# A minibinder interface on a CCDC81 HU domain-containing protein

The target is a CCDC81 HU domain-containing protein from the Sarcocystidae. Its binding site spans a beta sheet, an adjoining helical stretch and a loop, offering hydrophobic surface bordered by charged side chains.

Target sequence: MLPIQGFSGCSVGCCTVRGLAEHVLGLPLQYPGVHQESQARVTQDLARTDPKRQLLLIWDAMCDFVSEQLQHGKGVTIKDFGSFVFERRLEATPPKIPELGHAPGEKEVIIPRFVVSDTLMKELTRQRPKEDIRRQHISGSIFQTKKMTAINPVSIAAGCYMRRDLVASALTAMFRAIIDLVRTNYDLEINMKFAVISIKNRALKYSFRKGIQLSAQVSPFFLVN

Starting binder, 87 residues: NPYGNEAMLMDIALYAMIMFVMEKDDKTEKDFNKRLKELKDEGLITKDEKKKLKKIFKKFKKEIKKADDDEEDDILNKYFRKVVKVL

Structure prediction before any mutation:
Amino acid sequence: MLPIQGFSGCSVGCCTVRGLAEHVLGLPLQYPGVHQESQARVTQDLARTDPKRQLLLIWDAMCDFVSEQLQHGKGVTIKDFGSFVFERRLEATPPKIPELGHAPGEKEVIIPRFVVSDTLMKELTRQRPKEDIRRQHISGSIFQTKKMTAINPVSIAAGCYMRRDLVASALTAMFRAIIDLVRTNYDLEINMKFAVISIKNRALKYSFRKGIQLSAQVSPFFLVN
Amino acid sequence: NPYGNEAMLMDIALYAMIMFVMEKDDKTEKDFNKRLKELKDEGLITKDEKKKLKKIFKKFKKEIKKADDDEEDDILNKYFRKVVKVL
């Protein structure tokens, strides 16, 4: 596999979404579909649109699509990257009258989670110690998603006024580039607006914007289990 | 953070189960079984754990194929708990 070292899209520290776009555009042989679709626009009034700006607008529209689904309680899957889902947990609440020895109450909290795809997991865990994996306890054994969906290039294209084929090619290329950069040991900070996914030294961390977390009072489904 | 080495096996299984709910495609089960063989060959799961996980996924698949959309989350959680007990 050819190294990516000859291209400067992710040359300083940690690769951002802008760096991903630059990387994809700088390697047309490795990511030919997005290059071909971007060139097809050259014959129209939109031909003056900067290809990097095209990819960033497409990324932004994809993030808005995912955020909208999550705000409606729907999990979202991005193939070869991961799944955004919800986990339902019980949390203790302070007792109403603690001086009378009342027990703490409970409430359900619905917490967003990111489940890493197997494809990305393979690249993250290359060369990791095997026994560390076996000793870990599982904390997220209960989760709820209402209706799982996948990212939809048609809806995303409508949201950013781009051709569907360009949107599909751009997103495919950018998510493939994430895998390729992890494989070659780059650090990444992937800003998705509703969440940030950080990969440093092959360790993945994530955080969600607070507006994504839902109250347990809106979903009694968890209690059936 | 749950995504270091300590959560890998759980996420592999959970992601495969999520993908099966989405696609309902036997290829997803085939890919999961291939992944289990790789994990066993790398010494990350035992032969017995591989067999148990294959059986769990097969039963999970049968129930998801018969389920209404509003039952899928319950079935997923039921079988993921069984996966957790094996691992």
């Amino acid at each position: 596999m050819l190294p990516i070292q000859g291209f400067s899209g992710c040359s300083v520290g940690c690769c951002t979404v802008r760096g991903l776009a630059e990387h994809v555009l700088g390697l047309p042989l490795q990511y030919p579909g997005v290059h071909q679709e971007s060139q097809a626009r050259v014959t129209q009034d939109l031909a003056r649109t900067d290809p990097k700006r095209q990819l960033l607008l497409i990324w932004d529209a994809m993030c808005d699509f995912v955020s909208e689904q999550l705000q409606h309680g729907k999990g979202v899957t991005i193939k070869d990257f991961g799944s955004f889902v919800f986990e339902r947990r019980l949390e203790a609440t302070p007792p109403k009258i603690p001086e009378l020895g009342h027990a703490p109450g409970e409430k359900e909290v619905i917490i967003p989670r990111f489940v890493v795809s197997d494809t990305l997991m393979k690249e993250l865990t290359r060369q990791r110690p095997k026994e560390d994996i076996r000793r870990q306890h599982i904390s997220g054994s209960i989760f709820q998603t209402k209706k799982m969906t996948a990212i939809n290039p048609v809806s995303i294209a409508a949201g950013c006024y781009m051709r569907r084929d360009l949107v599909a090619s751009a997103l495919t290329a950018m998510f493939r580039a994430i895998i390729d950069l992890v494989r070659t040991n780059y650090d990444l900070e992937i800003n998705m607006k509703f969440a940030v996914i950080s990969i440093k030294n092959r360790a993945l961390k994530y955080s969600f914007r607070k507006g994504i977390q839902l109250s347990a009072q809106v979903s009694p489904f968890f209690l059936v289990n | 953070n749950p995504y270091g080495n300590e959560a890998m096996l759980m996420d592999i299984a959970l992601y495969a189960m999520i993908m099966f709910v989405m696609e309902k495609d036997d290829k997803t089960e085939k890919d999961f079984n291939k992944r289990l063989k790789e994990l066993k060959d790398e010494g990350l799961i035992t032969k017995d754990e591989k067999k148990k996980l294959k059986k769990i996924f097969k039963k999970f698949k049968k129930e998801i194929k018969k389920a209404d959309d509003d039952e899928e989350d319950d079935i997923l959680n039921k079988y993921f708990r069984k996966v957790v007990k094996v691992l």

All structures here are computed, and each outcome comes from comparing predicted interfaces, with nothing measured. Every mutant is judged against the parent, the best design up to that point, and replacements are always in the binder.

## The sheet and its charged border

The first mutant has leucine in place of Glu6, glutamine in place of Ile18, histidine in place of Arg35 and glutamine in place of Glu49. On the target, Glu6 rests against Gln136 and Ile18 against Ser83 and Met148, while Arg35 and Glu49 form salt bridges to Asp118 and Arg134. The modelled interface deteriorates sharply, leaving no reliable placement. Losing charge pairs while making a hydrophobic contact polar may be too much at once.

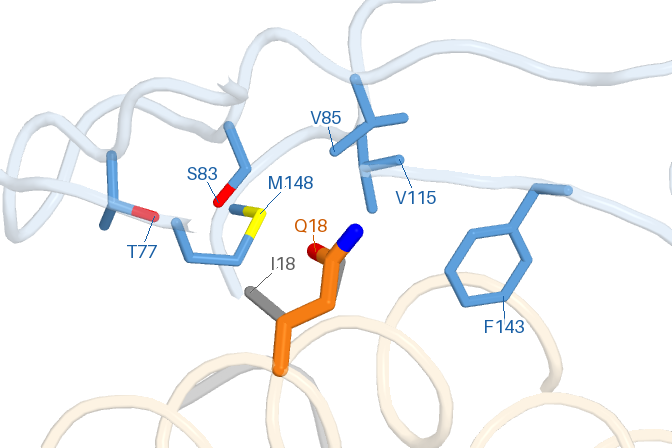
Glutamine in place of Ile18, overlaid on the parent's pose near target Ser83, Val115 and Met148, with the old side chain gray, the new one orange and target residues blue. Only one of the repeated predictions is pictured each time, with dashes for its possible hydrogen bonds; the discussion ignores those that don't recur across predictions.

Another combines leucine in place of Ile12, glutamine in place of Arg35, phenylalanine in place of Glu42 and glutamate in place of Asp73. The originals meet the target at Met121, Asp118, Lys130 and Thr145, respectively. A large deterioration follows. Leu12 and Phe42 retain their partners, but Gln35 offers target Asp118 only a neutral hydrogen bond, and Glu73 bonds to target Gln144 instead of Thr145. Weakened polar pairing is a possible cause, though no replacement is isolated.

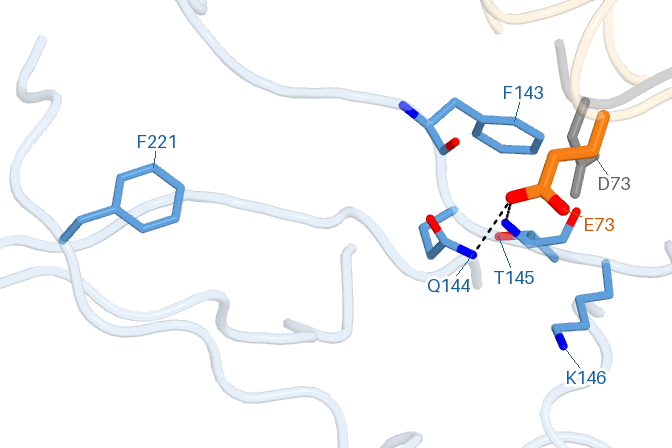
Glutamate in place of Asp73, beside target Gln144, Thr145 and Lys146.

## Helix 4 and the target loop around Phe143

Proline in place of Glu38 and aspartate in place of Glu42 accompany threonine in place of Leu76 and alanine in place of Arg81. Glu42 makes a backbone hydrogen bond with target Lys130 and Leu76 lies against target Phe143, while Glu38 and Arg81 only graze the target. The modelled interface deteriorates. That bond and the leucine contact both disappear, and proline may also disturb helix 2.

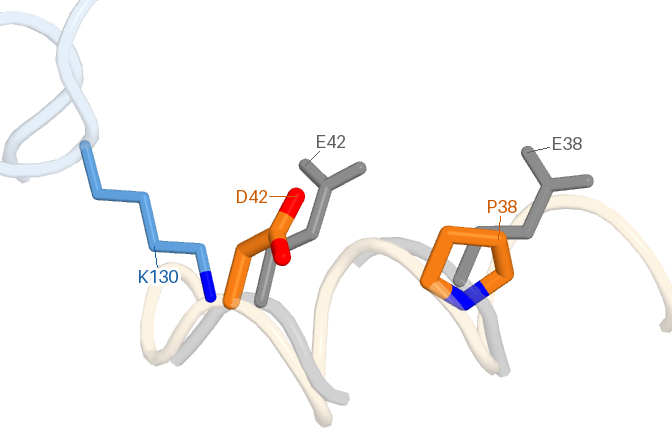
Aspartate in place of Glu42 and proline in place of Glu38 near target Lys130, with the parent overlaid on the new pose.

Glutamate in place of Asp69, which pairs with target Lys147, comes with asparagine in place of Asp74, which has no lasting partner. The modelled interface is essentially unchanged. Glu69 keeps the salt bridge, suggesting that either acid can reach the flexible lysine. The parent is retained.

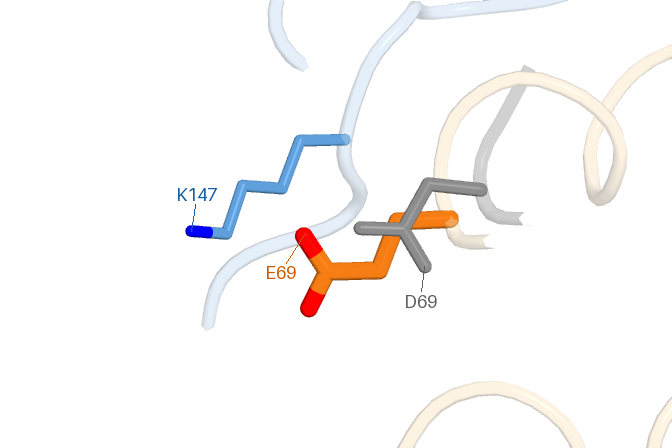
Glutamate in place of Asp69, beside target Lys147.

With alanine in place of Leu76 and leucine in place of Arg81, the side chains that cover target Phe143 and brush target Ile142 both change. The modelled interface deteriorates. Neither new residue holds a contact. Alanine is probably too short to cover the aromatic ring, although the loss of Arg81 could contribute, as it could alongside Thr76.

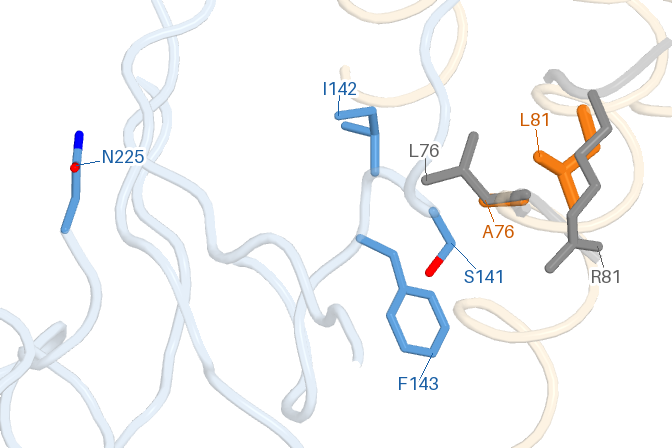
Alanine in place of Leu76 and leucine in place of Arg81, near target Ile142 and Phe143.

Glutamine in place of Ile45 is paired with leucine in place of Phe80. Ile45 just reaches target Arg134, and Phe80 has no steady partner. The deterioration is severe, and the binder cannot be placed with confidence. Contacts do not explain this; these residues may support the binder's own core.

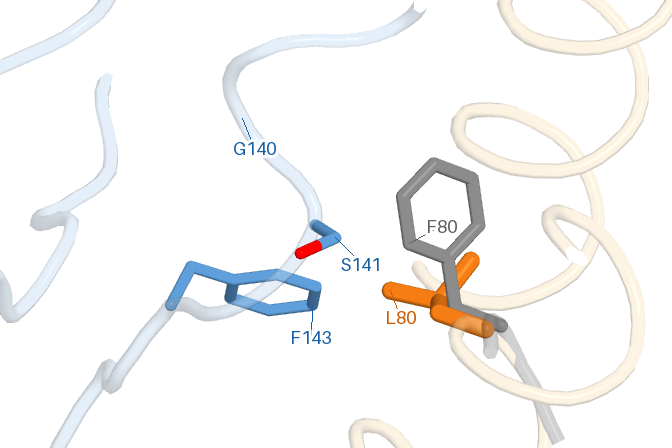
Leucine in place of Phe80, overlaid on the parent's pose near target Ser141 and Phe143.

The next mutant carries lysine in place of Leu14, which sits against target Val115 and Phe143, and alanine in place of Leu87, which skims target Arg134. The modelled interface deteriorates greatly. Lys14 finds a salt bridge with target Glu87, but lies near the like-charged target Arg113 and gives up the hydrophobic contacts. That exchange seems the likelier cause.

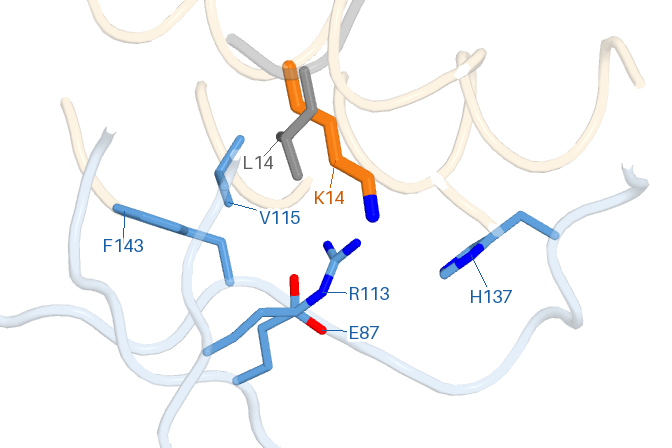
Lysine in place of Leu14, among target Glu87, Arg113, Val115 and Phe143.

Valine in place of Ile45 and isoleucine in place of Leu87 alter residues that both lightly touch target Arg134. Little changes in the quality of the modelled interface, so the parent stays. Both light contacts vanish, and the pose shifts, separating binder Leu76 from target Phe143. That contact is apparently dispensable in some poses, and valine may preserve a hydrophobic role at position 45 that glutamine cannot.

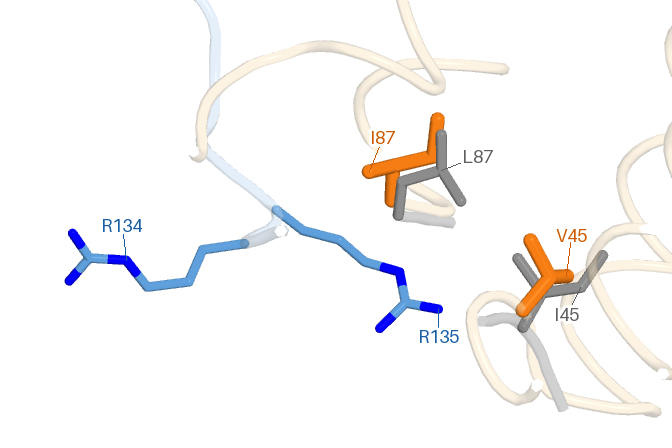
Isoleucine in place of Leu87 and valine in place of Ile45, near target Arg134 and Arg135.

Glycine in place of Asn1 is combined with glutamate in place of Asp73. Asn1 grazes target Lys205, and Asp73 hydrogen bonds to the side chain and backbone of target Thr145. The modelled interface improves, and both replacements pass into a new parent. Gly1 has no stable contact, while Glu73 bonds to target Gln144. The longer acid may suit that partner, but it also appeared in a much poorer mutant, and its share of the gain is unknown.

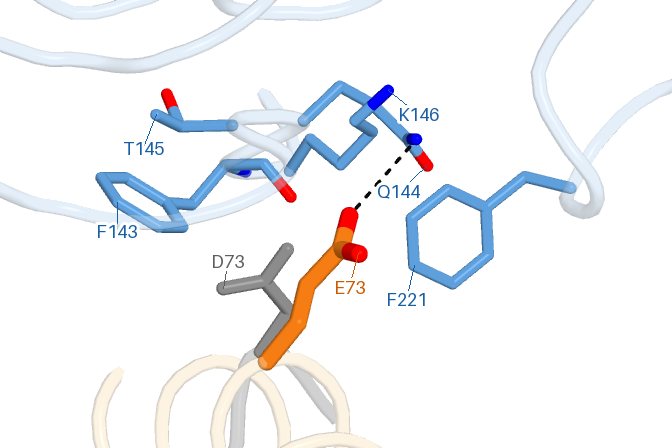
Glutamate in place of Asp73, alongside target Phe143, Gln144 and Thr145.

## Helix 1 across the target's sheet

Asparagine in place of Ala7 comes with alanine in place of Asp11. In this parent, Ala7 brushes target His137, and Asp11 contacts target Val115 and forms a salt bridge with target Arg113. The modelled interface deteriorates. Asn7 reaches target Arg135, but Ala11 makes only faint contacts. Binder Glu6 takes over the bridge to Arg113, apparently without making up the loss.

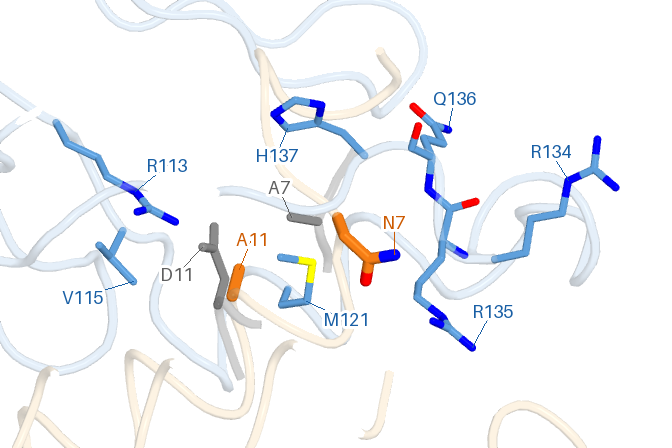
Alanine in place of Asp11 and asparagine in place of Ala7, near target Arg113, Val115 and Arg135.

One mutant brings together glycine in place of Tyr3, glutamate in place of Met10, tryptophan in place of Tyr15 and aspartate in place of Glu73. On the target, Tyr3 bonds to Arg89, Tyr15 covers Gly82 and Ser117, and Glu73 bonds to Gln144; Met10 has no regular partner. The modelled interface holds level, and the parent stands. Trp15 spreads onto target Thr77, Ser83 and Asp118, Asp73 regains target Thr145, and binder Asn5 pairs with the backbone of target Tyr206. Lost contacts at binder positions 3, 8 and 11 may offset these gains.

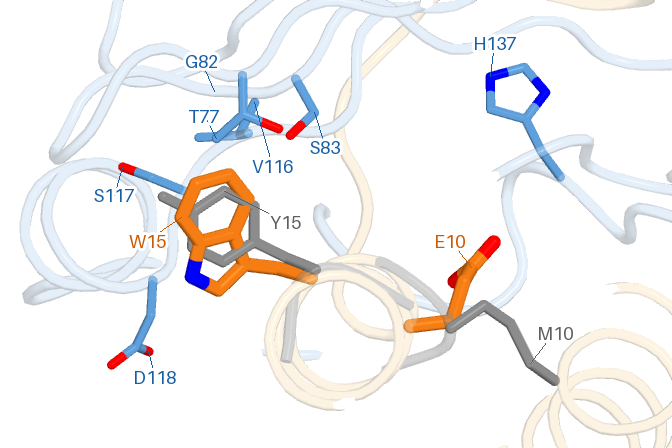
Tryptophan in place of Tyr15 and glutamate in place of Met10, with target Gly82, Ser117 and His137.

Aspartate in place of Tyr3, phenylalanine in place of both Leu14 and Tyr15, and arginine in place of Leu44 are tried together. Their predecessors meet the target at Arg89, at Val115, at Gly82 and Ser117, and at Lys130 and Ile133, respectively. The result is a far poorer modelled interface. The binder shifts, carrying Phe14 to target Met148 and Thr149 and Phe15 to target Lys79, while Asp3 and Arg44 lose contact. Arginine may be unwelcome near target Lys130, and the bulkier Phe14 may displace the helix.

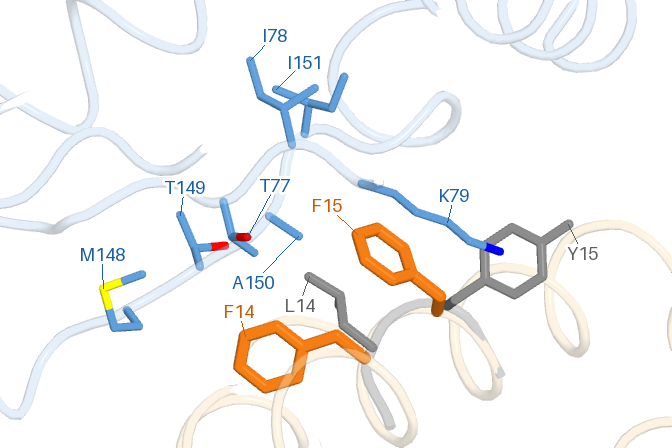
Phenylalanine in place of Tyr15 and Leu14 near target Lys79, Met148 and Thr149, with the parent overlaid on the new pose.

Aspartate in place of Glu6, alanine in place of both Asp11 and Met22, and asparagine in place of Glu42 all shorten side chains. On the target, Glu6 skims His137, Asp11 pairs with Arg113, Met22 spans Thr77 and Met148 to Ala150, and Glu42 bonds to Lys130. The modelled interface deteriorates steeply. In a shifted pose, the salt bridge and the Lys130 bond are gone, and Ala22 retains only target Met148. The losses probably accumulate.

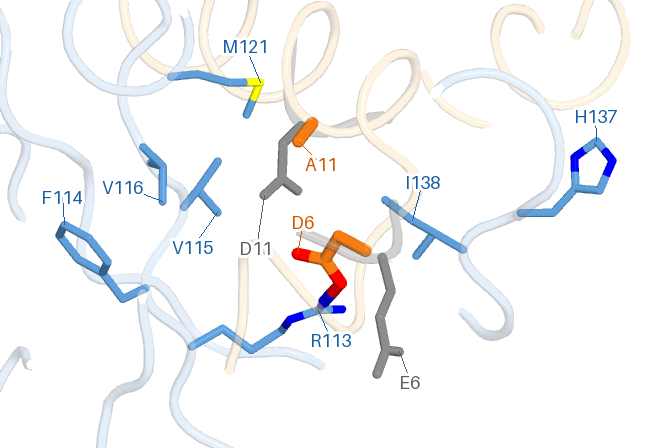
Aspartate in place of Glu6 and alanine in place of Asp11, near target Arg113, Val115 and His137.

Tryptophan in place of Tyr15, over target Gly82 and Ser117, returns with glutamine in place of Met22, which lies along target Thr77 and Met148. No appreciable change results, and the parent is kept. Trp15 again covers more surface, while Gln22 keeps Met148 and hydrogen bonds to Thr77. Both positions seem to accept another sizeable, uncharged side chain.

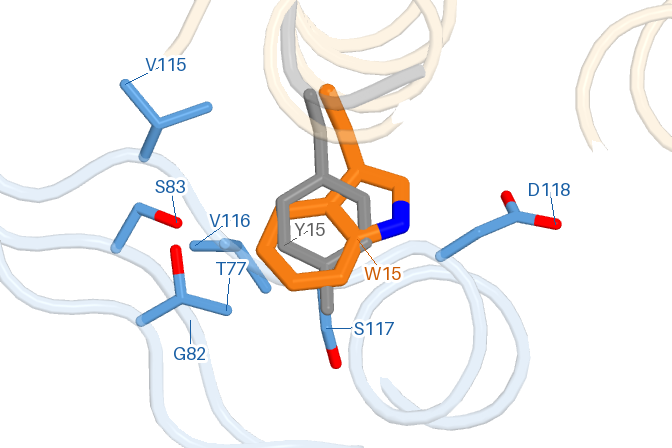
Tryptophan in place of Tyr15, with target Thr77, Gly82, Ser83, Ser117 and Asp118.

Aspartate in place of Tyr15 removes the ring over target Gly82, while arginine in place of Glu38 reverses a charge now paired with target Lys122. The modelled interface suffers a large deterioration. The pose moves, Arg38 has no partner, and Asp15 bonds to the backbone of target Asp118 but leaves Gly82. Each replacement puts a charge near its like, which plausibly contributes.

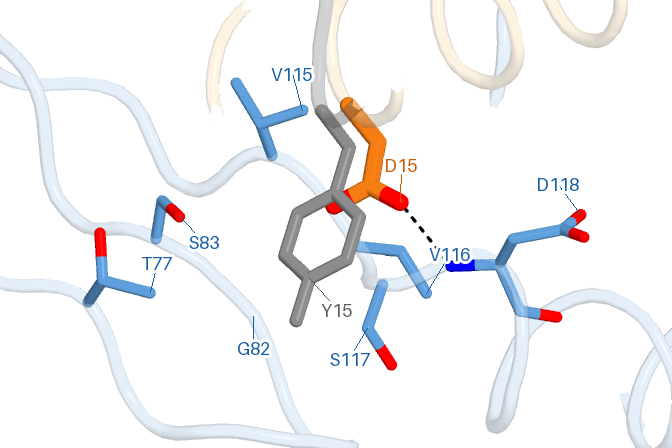
Aspartate in place of Tyr15, near target Gly82, Ser117 and Asp118.

## The amino-terminal strand and the flanks of the site

Aspartate in place of Gly4, which grazes target Leu204, is joined by glycine in place of Asp69, which has no steady contact in this parent. The modelled interface deteriorates. Neither new residue engages the target, and a shift parts binder Met8 from target Ile133. Contacts explain little here; altered backbone flexibility may be responsible.

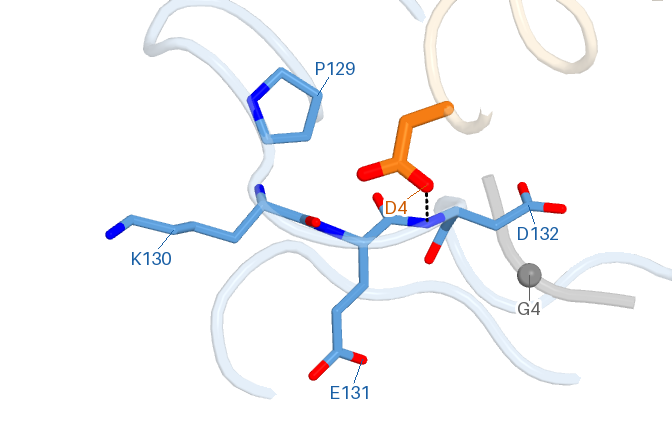
Aspartate in place of Gly4 near target Pro129 to Asp132, with the parent overlaid on the new pose.

A further mutant has lysine in place of both Leu9 and Glu38, aspartate in place of Glu72 and arginine in place of Leu76. Glu38 pairs with target Lys122 and Leu76 contacts target Phe143; the others have no consistent partner. The deterioration is drastic, with no dependable binding position. Added positive charge probably suits this lysine- and arginine-rich site poorly.

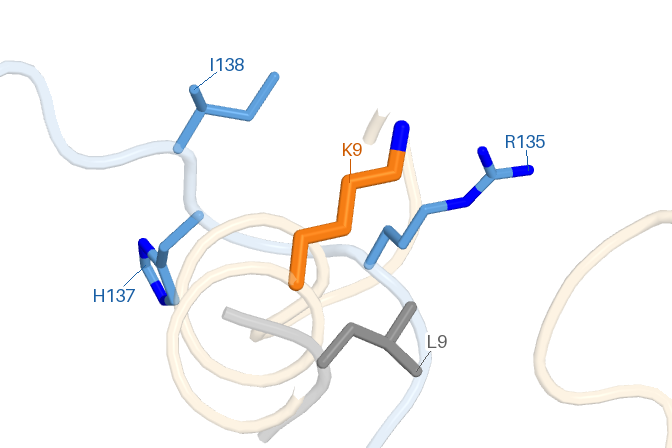
Lysine in place of Leu9, overlaid on the parent's pose near target Arg135, His137 and Ile138.

Glycine in place of Asn5 and threonine in place of Met8 come with arginine in place of Val21 and aspartate in place of Glu73. On the target, Asn5 brushes Leu204, Met8 lies against Met121, Thr125 and Ile133, and Glu73 bonds to Gln144; Val21 makes no steady contact. The modelled interface improves, and all the replacements are kept. In a shifted pose, binder Tyr3 and Gly5 pair backbone to backbone with target Phe208 and Tyr206, while Arg21 and Asp73 both hydrogen bond to target Thr145. Thr8 touches only lightly, perhaps leaving room for the strand to settle. The individual contributions cannot be separated.

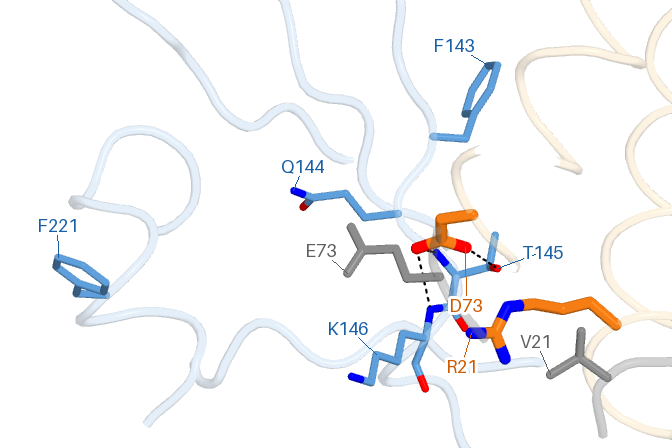
Aspartate in place of Glu73 and arginine in place of Val21, beside target Gln144, Thr145 and Lys146.

## The complex as a whole

That mutant is the best design overall, with a confidently predicted interface far better than the starting one. It differs from the start by Gly1, Gly5, Thr8 and Arg21, position 73 having returned to aspartate.

Final binder: GPYGGEATLMDIALYAMIMFRMEKDDKTEKDFNKRLKELKDEGLITKDEKKKLKKIFKKFKKEIKKADDDEEDDILNKYFRKVVKVL

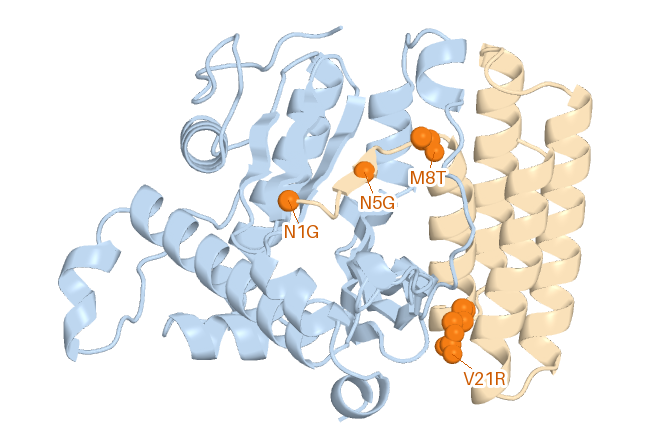
The final complex, with the target pale blue, the binder pale orange and the side chains that differ from the start as orange spheres.

## What the target asks of a binder

The predictions favor a binder that extends the target's sheet, with the backbone of Tyr3, Gly5 and Ala7 bonded to target Phe208, Tyr206 and Leu204. Along helix 1, they favor aliphatic side chains at positions 12 and 14, against target Met121, Val115 and Phe143. Position 11 suits aspartate, which bonds to the backbone of target Val116 in the final model. Position 15 suits tyrosine or tryptophan over target Gly82, and position 22 a long, uncharged side chain beside target Thr77 and Met148.

At the border, the favored arrangement places binder acids at 6, 38 and 49 opposite target Arg135, Lys122 and Arg134, with Leu44 against target Lys130. Binder Arg21 and Asp73 supply hydrogen bonds to target Thr145, although glutamate also serves at 73.

The predictions argue against charge at 14 or 15, positive residues at 38 or 44, alanine at 11, and giving up Arg35 or the hydrophobic bulk of Ile18, Ile45, Leu76 and Phe80. Because every mutant combines replacements, these cautions are inferences about individual positions.